Designing a minibinder for a NifU N-terminal domain protein

Target sequence: MDPIYQEIILDLYRHPHNAGIVENPSADGEESNPFCGDNIRITLKIKDGVITEIAHSGQGCAISQAAVSLLTDAVKNKNIADVKNLTAADIITMLGIPISHTREACATLGLKILQRII

Starting binder sequence: MSDIELLKKFLNGDIEVGEELKKRLPDKKLVKYASKMQEEFGDEFDAFEGLYDFMDALSGAIYRSKFADEETKKIKKKHAKKFLEYVIKKMEKQ

Structure prediction before any mutation:
Amino acid sequence: MDPIYQEIILDLYRHPHNAGIVENPSADGEESNPFCGDNIRITLKIKDGVITEIAHSGQGCAISQAAVSLLTDAVKNKNIADVKNLTAADIITMLGIPISHTREACATLGLKILQRII
Amino acid sequence: MSDIELLKKFLNGDIEVGEELKKRLPDKKLVKYASKMQEEFGDEFDAFEGLYDFMDALSGAIYRSKFADEETKKIKKKHAKKFLEYVIKKMEKQ
């Protein structure tokens, strides 16, 4: 296993990307995963079918926080049609490590929220 | 206070030292310990699950979460403890 992916996950946990709250959002969603104790809120703006601003806030385990940071980087300035086509496998690929069965819900929590609110 | 002393204080329930431990334990060092633990004990314990739960414990997320049930908190604390004990043992041998 390449240790760089593990290091990236820890770095994103310490220094999340796109942390915060978008003011006057077009969409706002929140979900919890009691198995890991995660709670993630995603706020975003959509203009002409494109995500122009996106932020996440809340608490979570290292996997969920790294995953939502990577997800929000990947979907910023993207068409919502393309975002709706993202899969759990795409998120797991972004993480770059094997994800245990028990962590799959953690890894995909952000995607679940995002696809629900767009 | 040494890294080992802080780790032992954390192990004994002093969770307030967790933020100082986060500053002192760089990601590369933690991943290295997890990789070694996985080689030695991977058949019995997923060391990377231990690493992730240790990071959650250092951040205080396990203790402050309103969203995890008590059984989940127990399991994550147990995983974090196993990883922490491994790290202490390895540091003491160096």

The target is a NIF system FeS cluster assembly NifU N-terminal domain-containing protein. Its site includes a helix carrying Q6, L10, D11, Y13 and R14, loops around C36 and C61, and the positively charged R103. The 94-residue starting binder is the first baseline, and only a design that improves on the baseline replaces it. All structures and binding effects here are computed estimates, unconfirmed by experiment.

Is the E49W, S65L variant predicted to be a stronger binder than the baseline?

Prediction: No, much weaker. In the baseline, binder E49 forms a salt bridge with target R103 and a hydrogen bond with target S100, while binder S65 bonds to the backbone of target G37. The variant cannot be placed reliably on the target, so its contacts are unknown.

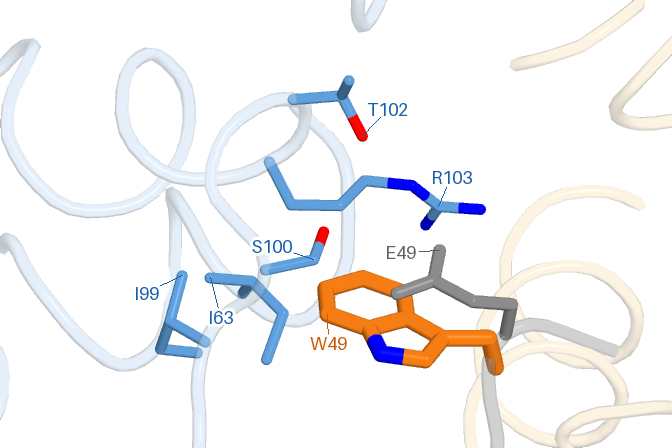
E49W, with the old side chain gray, the new one orange, and target residues including S100 and R103 blue. Dashes in these pictures mark polar contacts in a single prediction; the description keeps to bonds found in a majority of the models.

With K28Y and S65N, is modelled binding tightened or loosened?

Prediction: Seemingly neither. Binder Y28 only grazes target E7, where the lysine rests more fully. Binder N65 keeps the hydrogen bond to target G37 and adds one to target Q59. The effects may cancel, or both may be small.

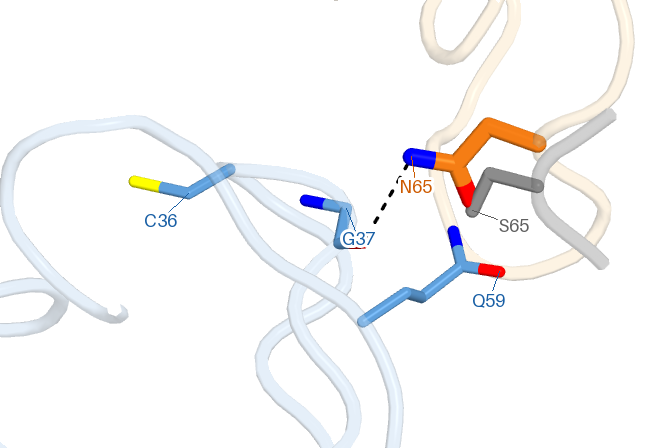
S65N beside target C36, G37 and Q59.

Does E49W alone make the binder bind better in the model?

Prediction: No, it binds far worse. Again no reliable complex emerges, so this substitution is damaging even without S65L. Tryptophan probably costs the charge pairing with target R103 and puts a large ring in a polar spot.

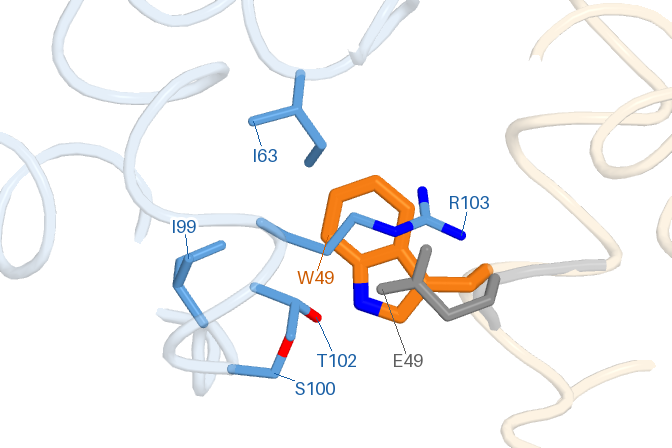
E49W beside target I63, S100 and R103.

Is D53H expected to leave the target bound more firmly than the baseline does?

Prediction: No, less firmly. Binder D53 makes a second salt bridge to target R103, which the mostly neutral histidine hardly reaches. Binder E49 also loses its bond to target S100. The arginine appears to favor having both acidic partners.

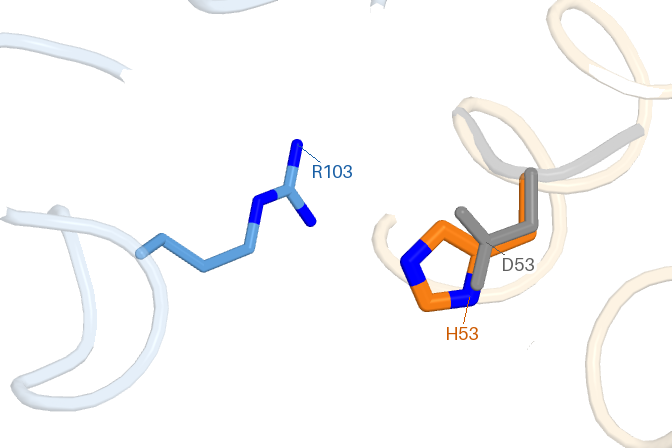
D53H beside target R103.

Is predicted binding diminished in the A61H, F67Y variant?

Prediction: No, it is greatly enhanced, and this design becomes the baseline. Binder A61 has no lasting contact, whereas H61 hydrogen-bonds to the backbones of target C36 and C61 and lies against G37, Q59 and G60. Binder Y67 keeps the phenylalanine's contacts with target G37 and N39 and adds S32 and Q59. Bridging two target loops plausibly helps, though neither substitution is tested alone.

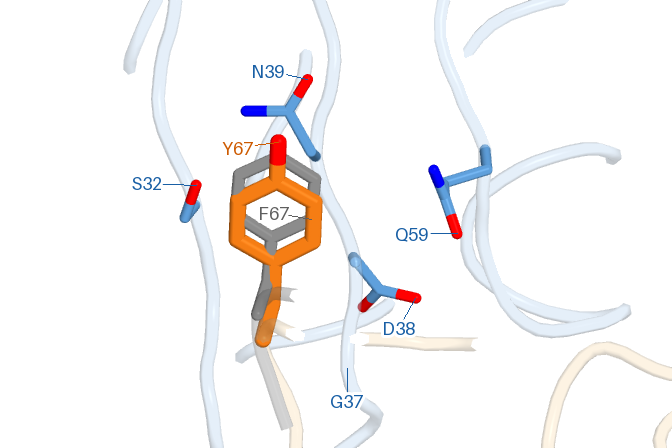
F67Y beside target S32, G37, N39 and Q59.

If I introduce K22Q, does computed binding go down?

Prediction: No, it holds steady. Binder position 22 hydrogen-bonds to target R14 through its backbone, which glutamine supplies just as lysine does. The baseline keeps K22.

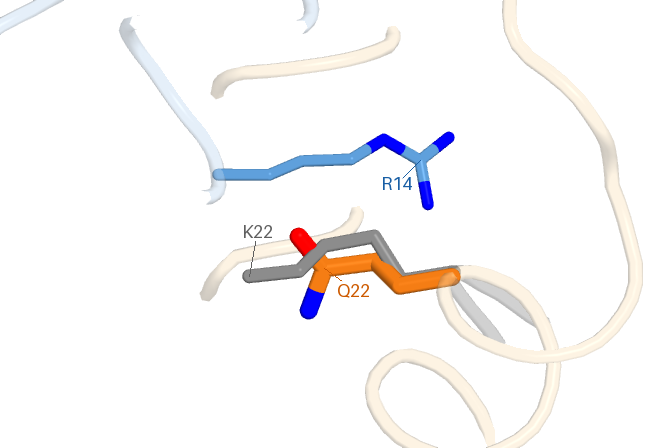
K22Q beside target R14.

Is the D27H, T72I variant expected to be a stronger binder than the baseline?

Prediction: No, much weaker. Binder H27 touches target L10 and D11 but lacks the aspartate's salt bridge to R14 and its hydrogen bond to the D11 backbone. Binder I72 stays against target F35 without the threonine's hydrogen bond. Lost polar contacts at either position could explain the drop.

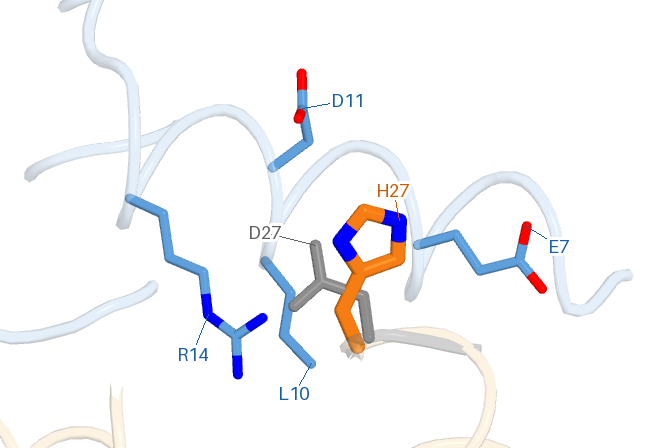
D27H beside target L10, D11 and R14.

With H61R, is predicted binding tightened or loosened?

Prediction: Seemingly neither, so H61 stays. Binder R61 bonds to the backbones of target C36, G37 and G60 and pairs with D38, but binder D56 and S65 each lose a hydrogen bond to the target backbone. The position seems to accept either polar side chain, with gains offsetting losses.

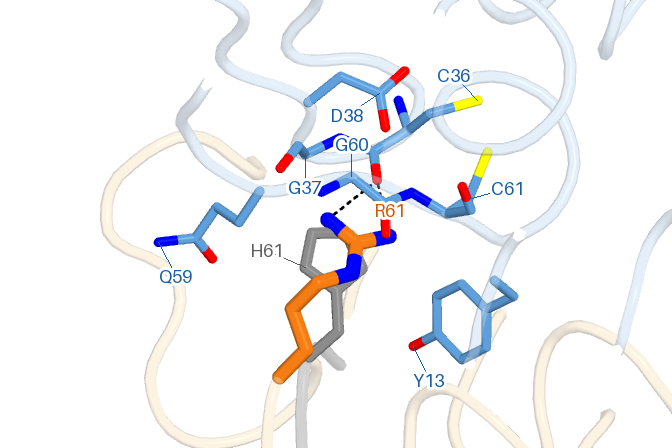
H61R beside target C36, G37, D38 and G60.

Do L25E and D69I make the binder bind better in the model?

Prediction: No, it binds far worse. Binder E25 trades a backbone hydrogen bond to target R14 for a salt bridge, and binder I69 gains contacts with target P34 and F35. Binder D27 loses some of its hold on target D11 and R14, but the contacts do not readily explain so large a fall.

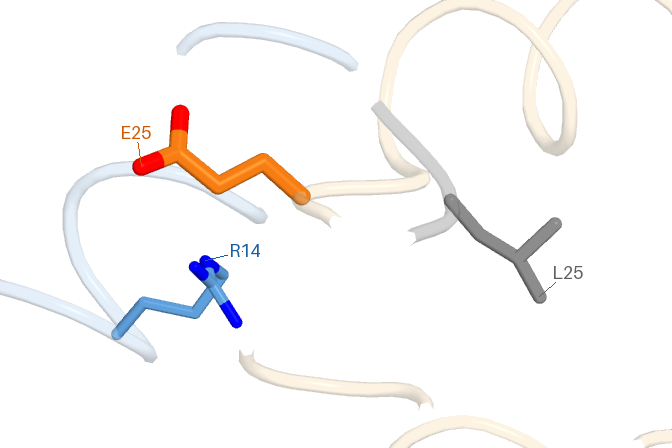
L25E beside target R14, with the old binder overlaid on the new pose.

Are D27N and L30V expected to leave the target bound more firmly?

Prediction: No, less firmly. Neutral N27 on the binder loses the salt bridge to target R14 and only skims target L10. The shorter V30 no longer reaches that leucine, and binder L51 and Y52 lose it too. Both the missing charge and the looser hydrophobic contact may contribute.

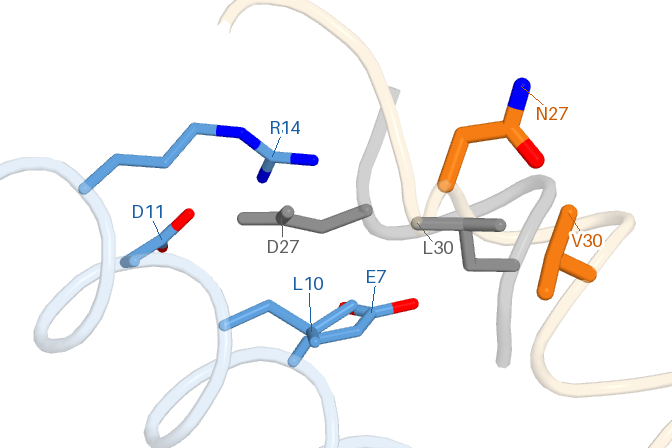
D27N and L30V beside target L10, D11 and R14.

Is computed binding diminished in the M55A, A68L variant?

Prediction: No, it is enhanced, and both substitutions join the baseline. Binder A55 gives up the methionine's contact with target L10 but still meets Y13. Binder L68 settles against target C36 and G37, which alanine scarcely reaches, and binder Y52 shifts its contact from target L10 to R103. Better coverage of the loop may help, but the two substitutions cannot be credited separately.

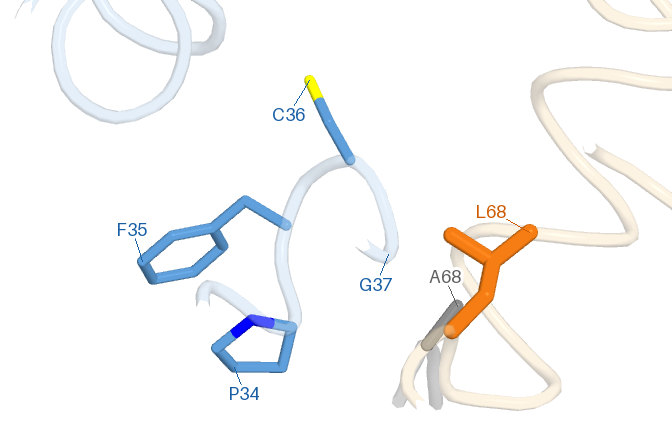
A68L beside target P34, F35, C36 and G37.

If I introduce G50A, does predicted binding go down?

Prediction: Yes, it drops. Neither residue at binder position 50 keeps contact with the target, but binder Y52 loses touch with target R103. The added methyl group may disturb how its helix sits within the binder.

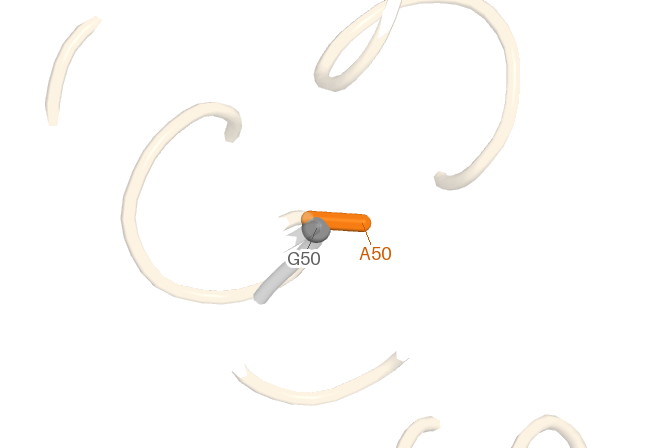
G50A, with no target residue close enough to draw.

Is the F48N, L51Q variant predicted to be a stronger binder than the baseline?

Prediction: No, weaker. Binder F48 lies against target M1 and Q6, and binder L51 against target Q6 and L10. Both replacements hydrogen-bond to Q6 instead, which apparently does not repay the lost nonpolar contact.

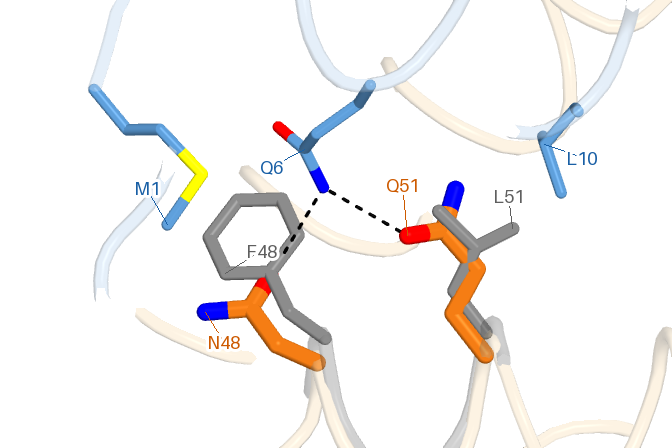
F48N and L51Q beside target M1, Q6 and L10.

With D27W, is modelled binding tightened or loosened?

Prediction: Greatly loosened, by the look of it. The tryptophan touches target L10, Y13 and R14, but the salt bridge disappears, as do the backbone hydrogen bonds from binder K22 and L25 to R14. Its bulk probably displaces that arginine.

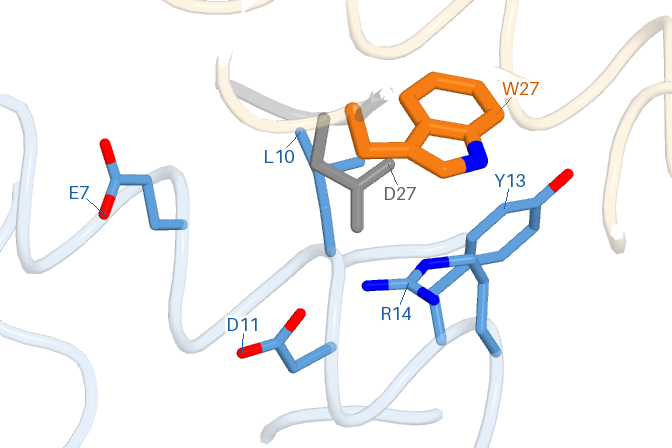
D27W beside target L10, Y13 and R14.

Does D27P make the binder bind better in the model?

Prediction: Yes, binding goes up, and P27 enters the baseline. Proline also gives up the salt bridge, yet it fits against target L10, D11 and R14 and preserves the binder's backbone bonds to R14. Binder K22 and L30 gain contact with target R14 and L10, respectively. Removing a negative charge beside D11 may help, and a compact, rigid ring may suit this spot near the start of a helix.

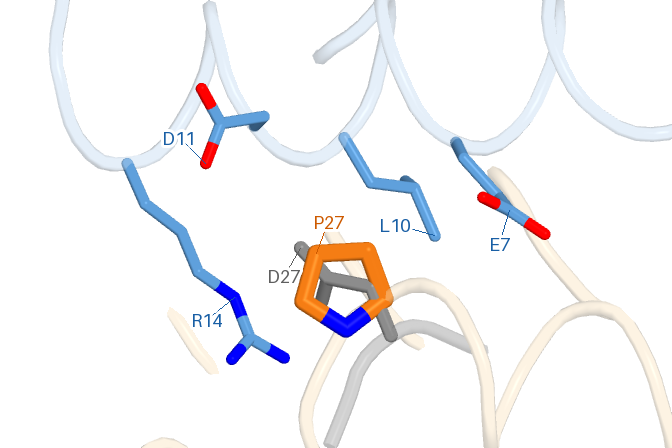
D27P beside target L10, D11 and R14.

Are P27R and D69W expected to leave the target bound more firmly?

Prediction: No, far less firmly. Binder R27 forms a salt bridge with target D11 but loses the proline's contact with R14. Binder W69 adds contacts with target P34 and F35, where the aspartate only brushes P34. A long positive side chain near target R14 may be unfavorable, though W69 could share responsibility.

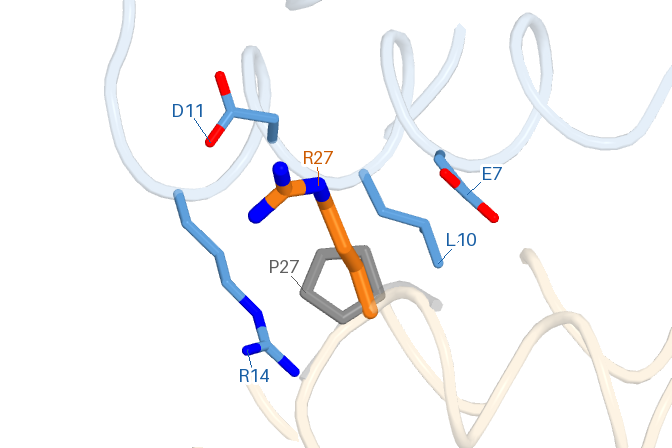
P27R beside target E7, L10, D11 and R14.

Is predicted binding diminished in the P27Y, R64Q variant?

Prediction: Yes, sharply diminished. Binder Y27 keeps contact with target L10 and R14 but not D11, and binder L30 comes away from target L10. Binder position 64 hardly meets target Q59 either way. Bulk at position 27 is the likelier cause, given the tryptophan result, but it is not isolated here.

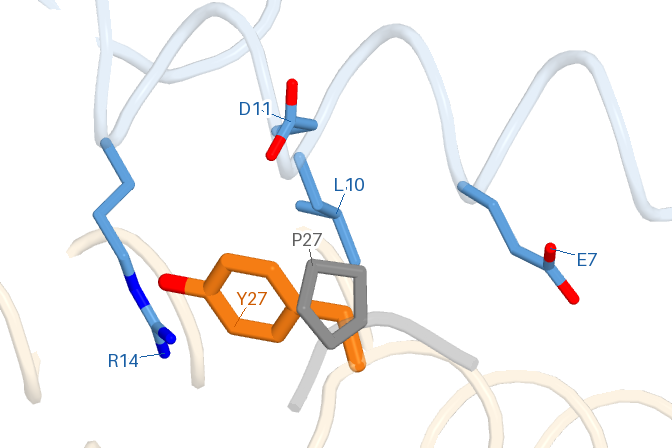
P27Y beside target L10, D11 and R14.

If I introduce L58K, does computed binding go down?

Prediction: Yes, it drops steeply. Binder L58 only brushes target R14, and the lysine makes no lasting contact. However, binder K22 loses its close fit against R14 and binder L25 its hydrogen bond to it. The new charge may repel the arginine or unsettle the binder's own packing.

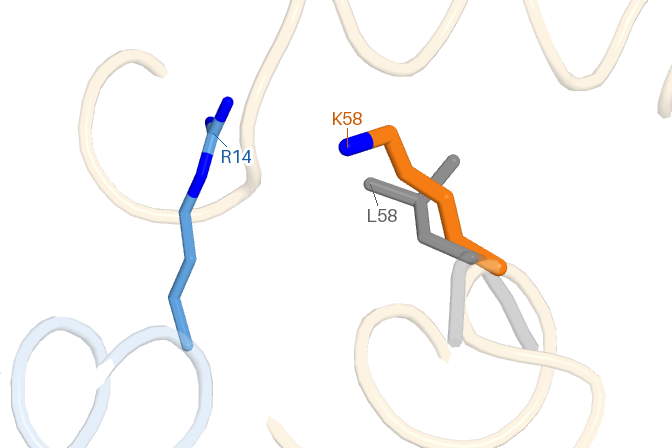
L58K beside target R14.

Is the K22Y, D53E variant expected to be a stronger binder than the baseline?

Prediction: No, weaker. Binder Y22 still touches target R14 but loses the backbone hydrogen bond, while binder E53 retains the salt bridge to target R103. The lost bond is a plausible cause, although the longer acid may also fit less well.

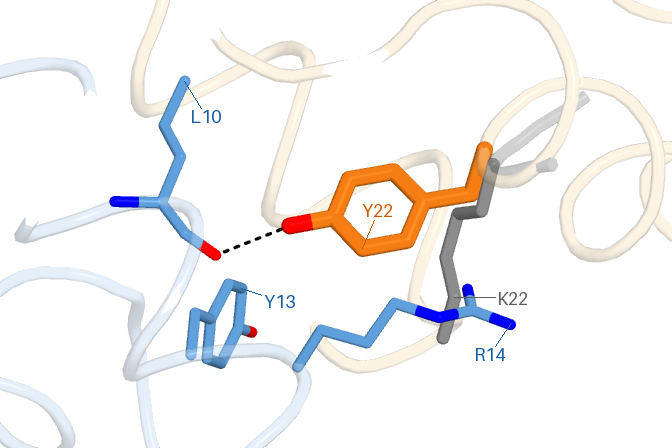
K22Y beside target L10, Y13 and R14.

The best design overall carries D27P, M55A, A61H, F67Y and A68L. It is predicted to bind far better than the starting binder, and its interface is modelled with confidence.

Final binder sequence: MSDIELLKKFLNGDIEVGEELKKRLPPKKLVKYASKMQEEFGDEFDAFEGLYDFADALSGHIYRSKYLDEETKKIKKKHAKKFLEYVIKKMEKQ

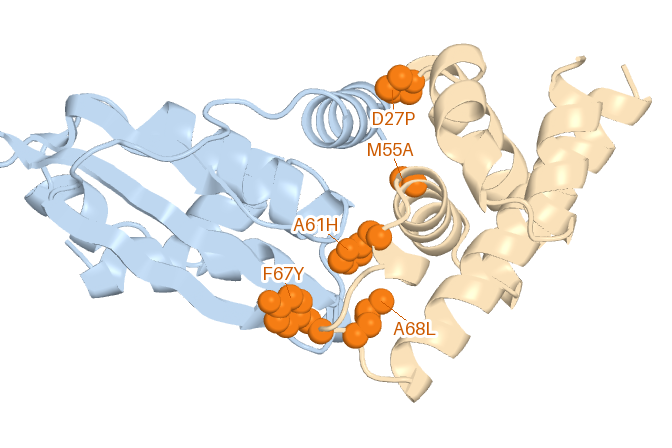
The final complex, with the target pale blue, the binder pale orange and the changed side chains as orange spheres.

Along the target helix bearing L10 and R14, the predictions favor proline at binder position 27, undisturbed backbone hydrogen bonds from positions 22 and 25, and hydrophobic side chains at 30, 48, 51 and 58. Target R103 is best served by acidic residues at binder positions 49 and 53. At the target's cysteine loops, the favored combination is a hydrogen-bond donor such as histidine or arginine at binder position 61 with tyrosine at 67, joined by leucine at 68 in a design that also has alanine at 55.

The predictions argue against bulky residues at binder position 27, tryptophan at 49, lysine at 58 and even alanine in place of G50. Both designs with a large hydrophobic residue at 69 also fare badly, though each carries a second substitution. Above all, they favor additions that leave the binder's hold on target R14 and R103 in place.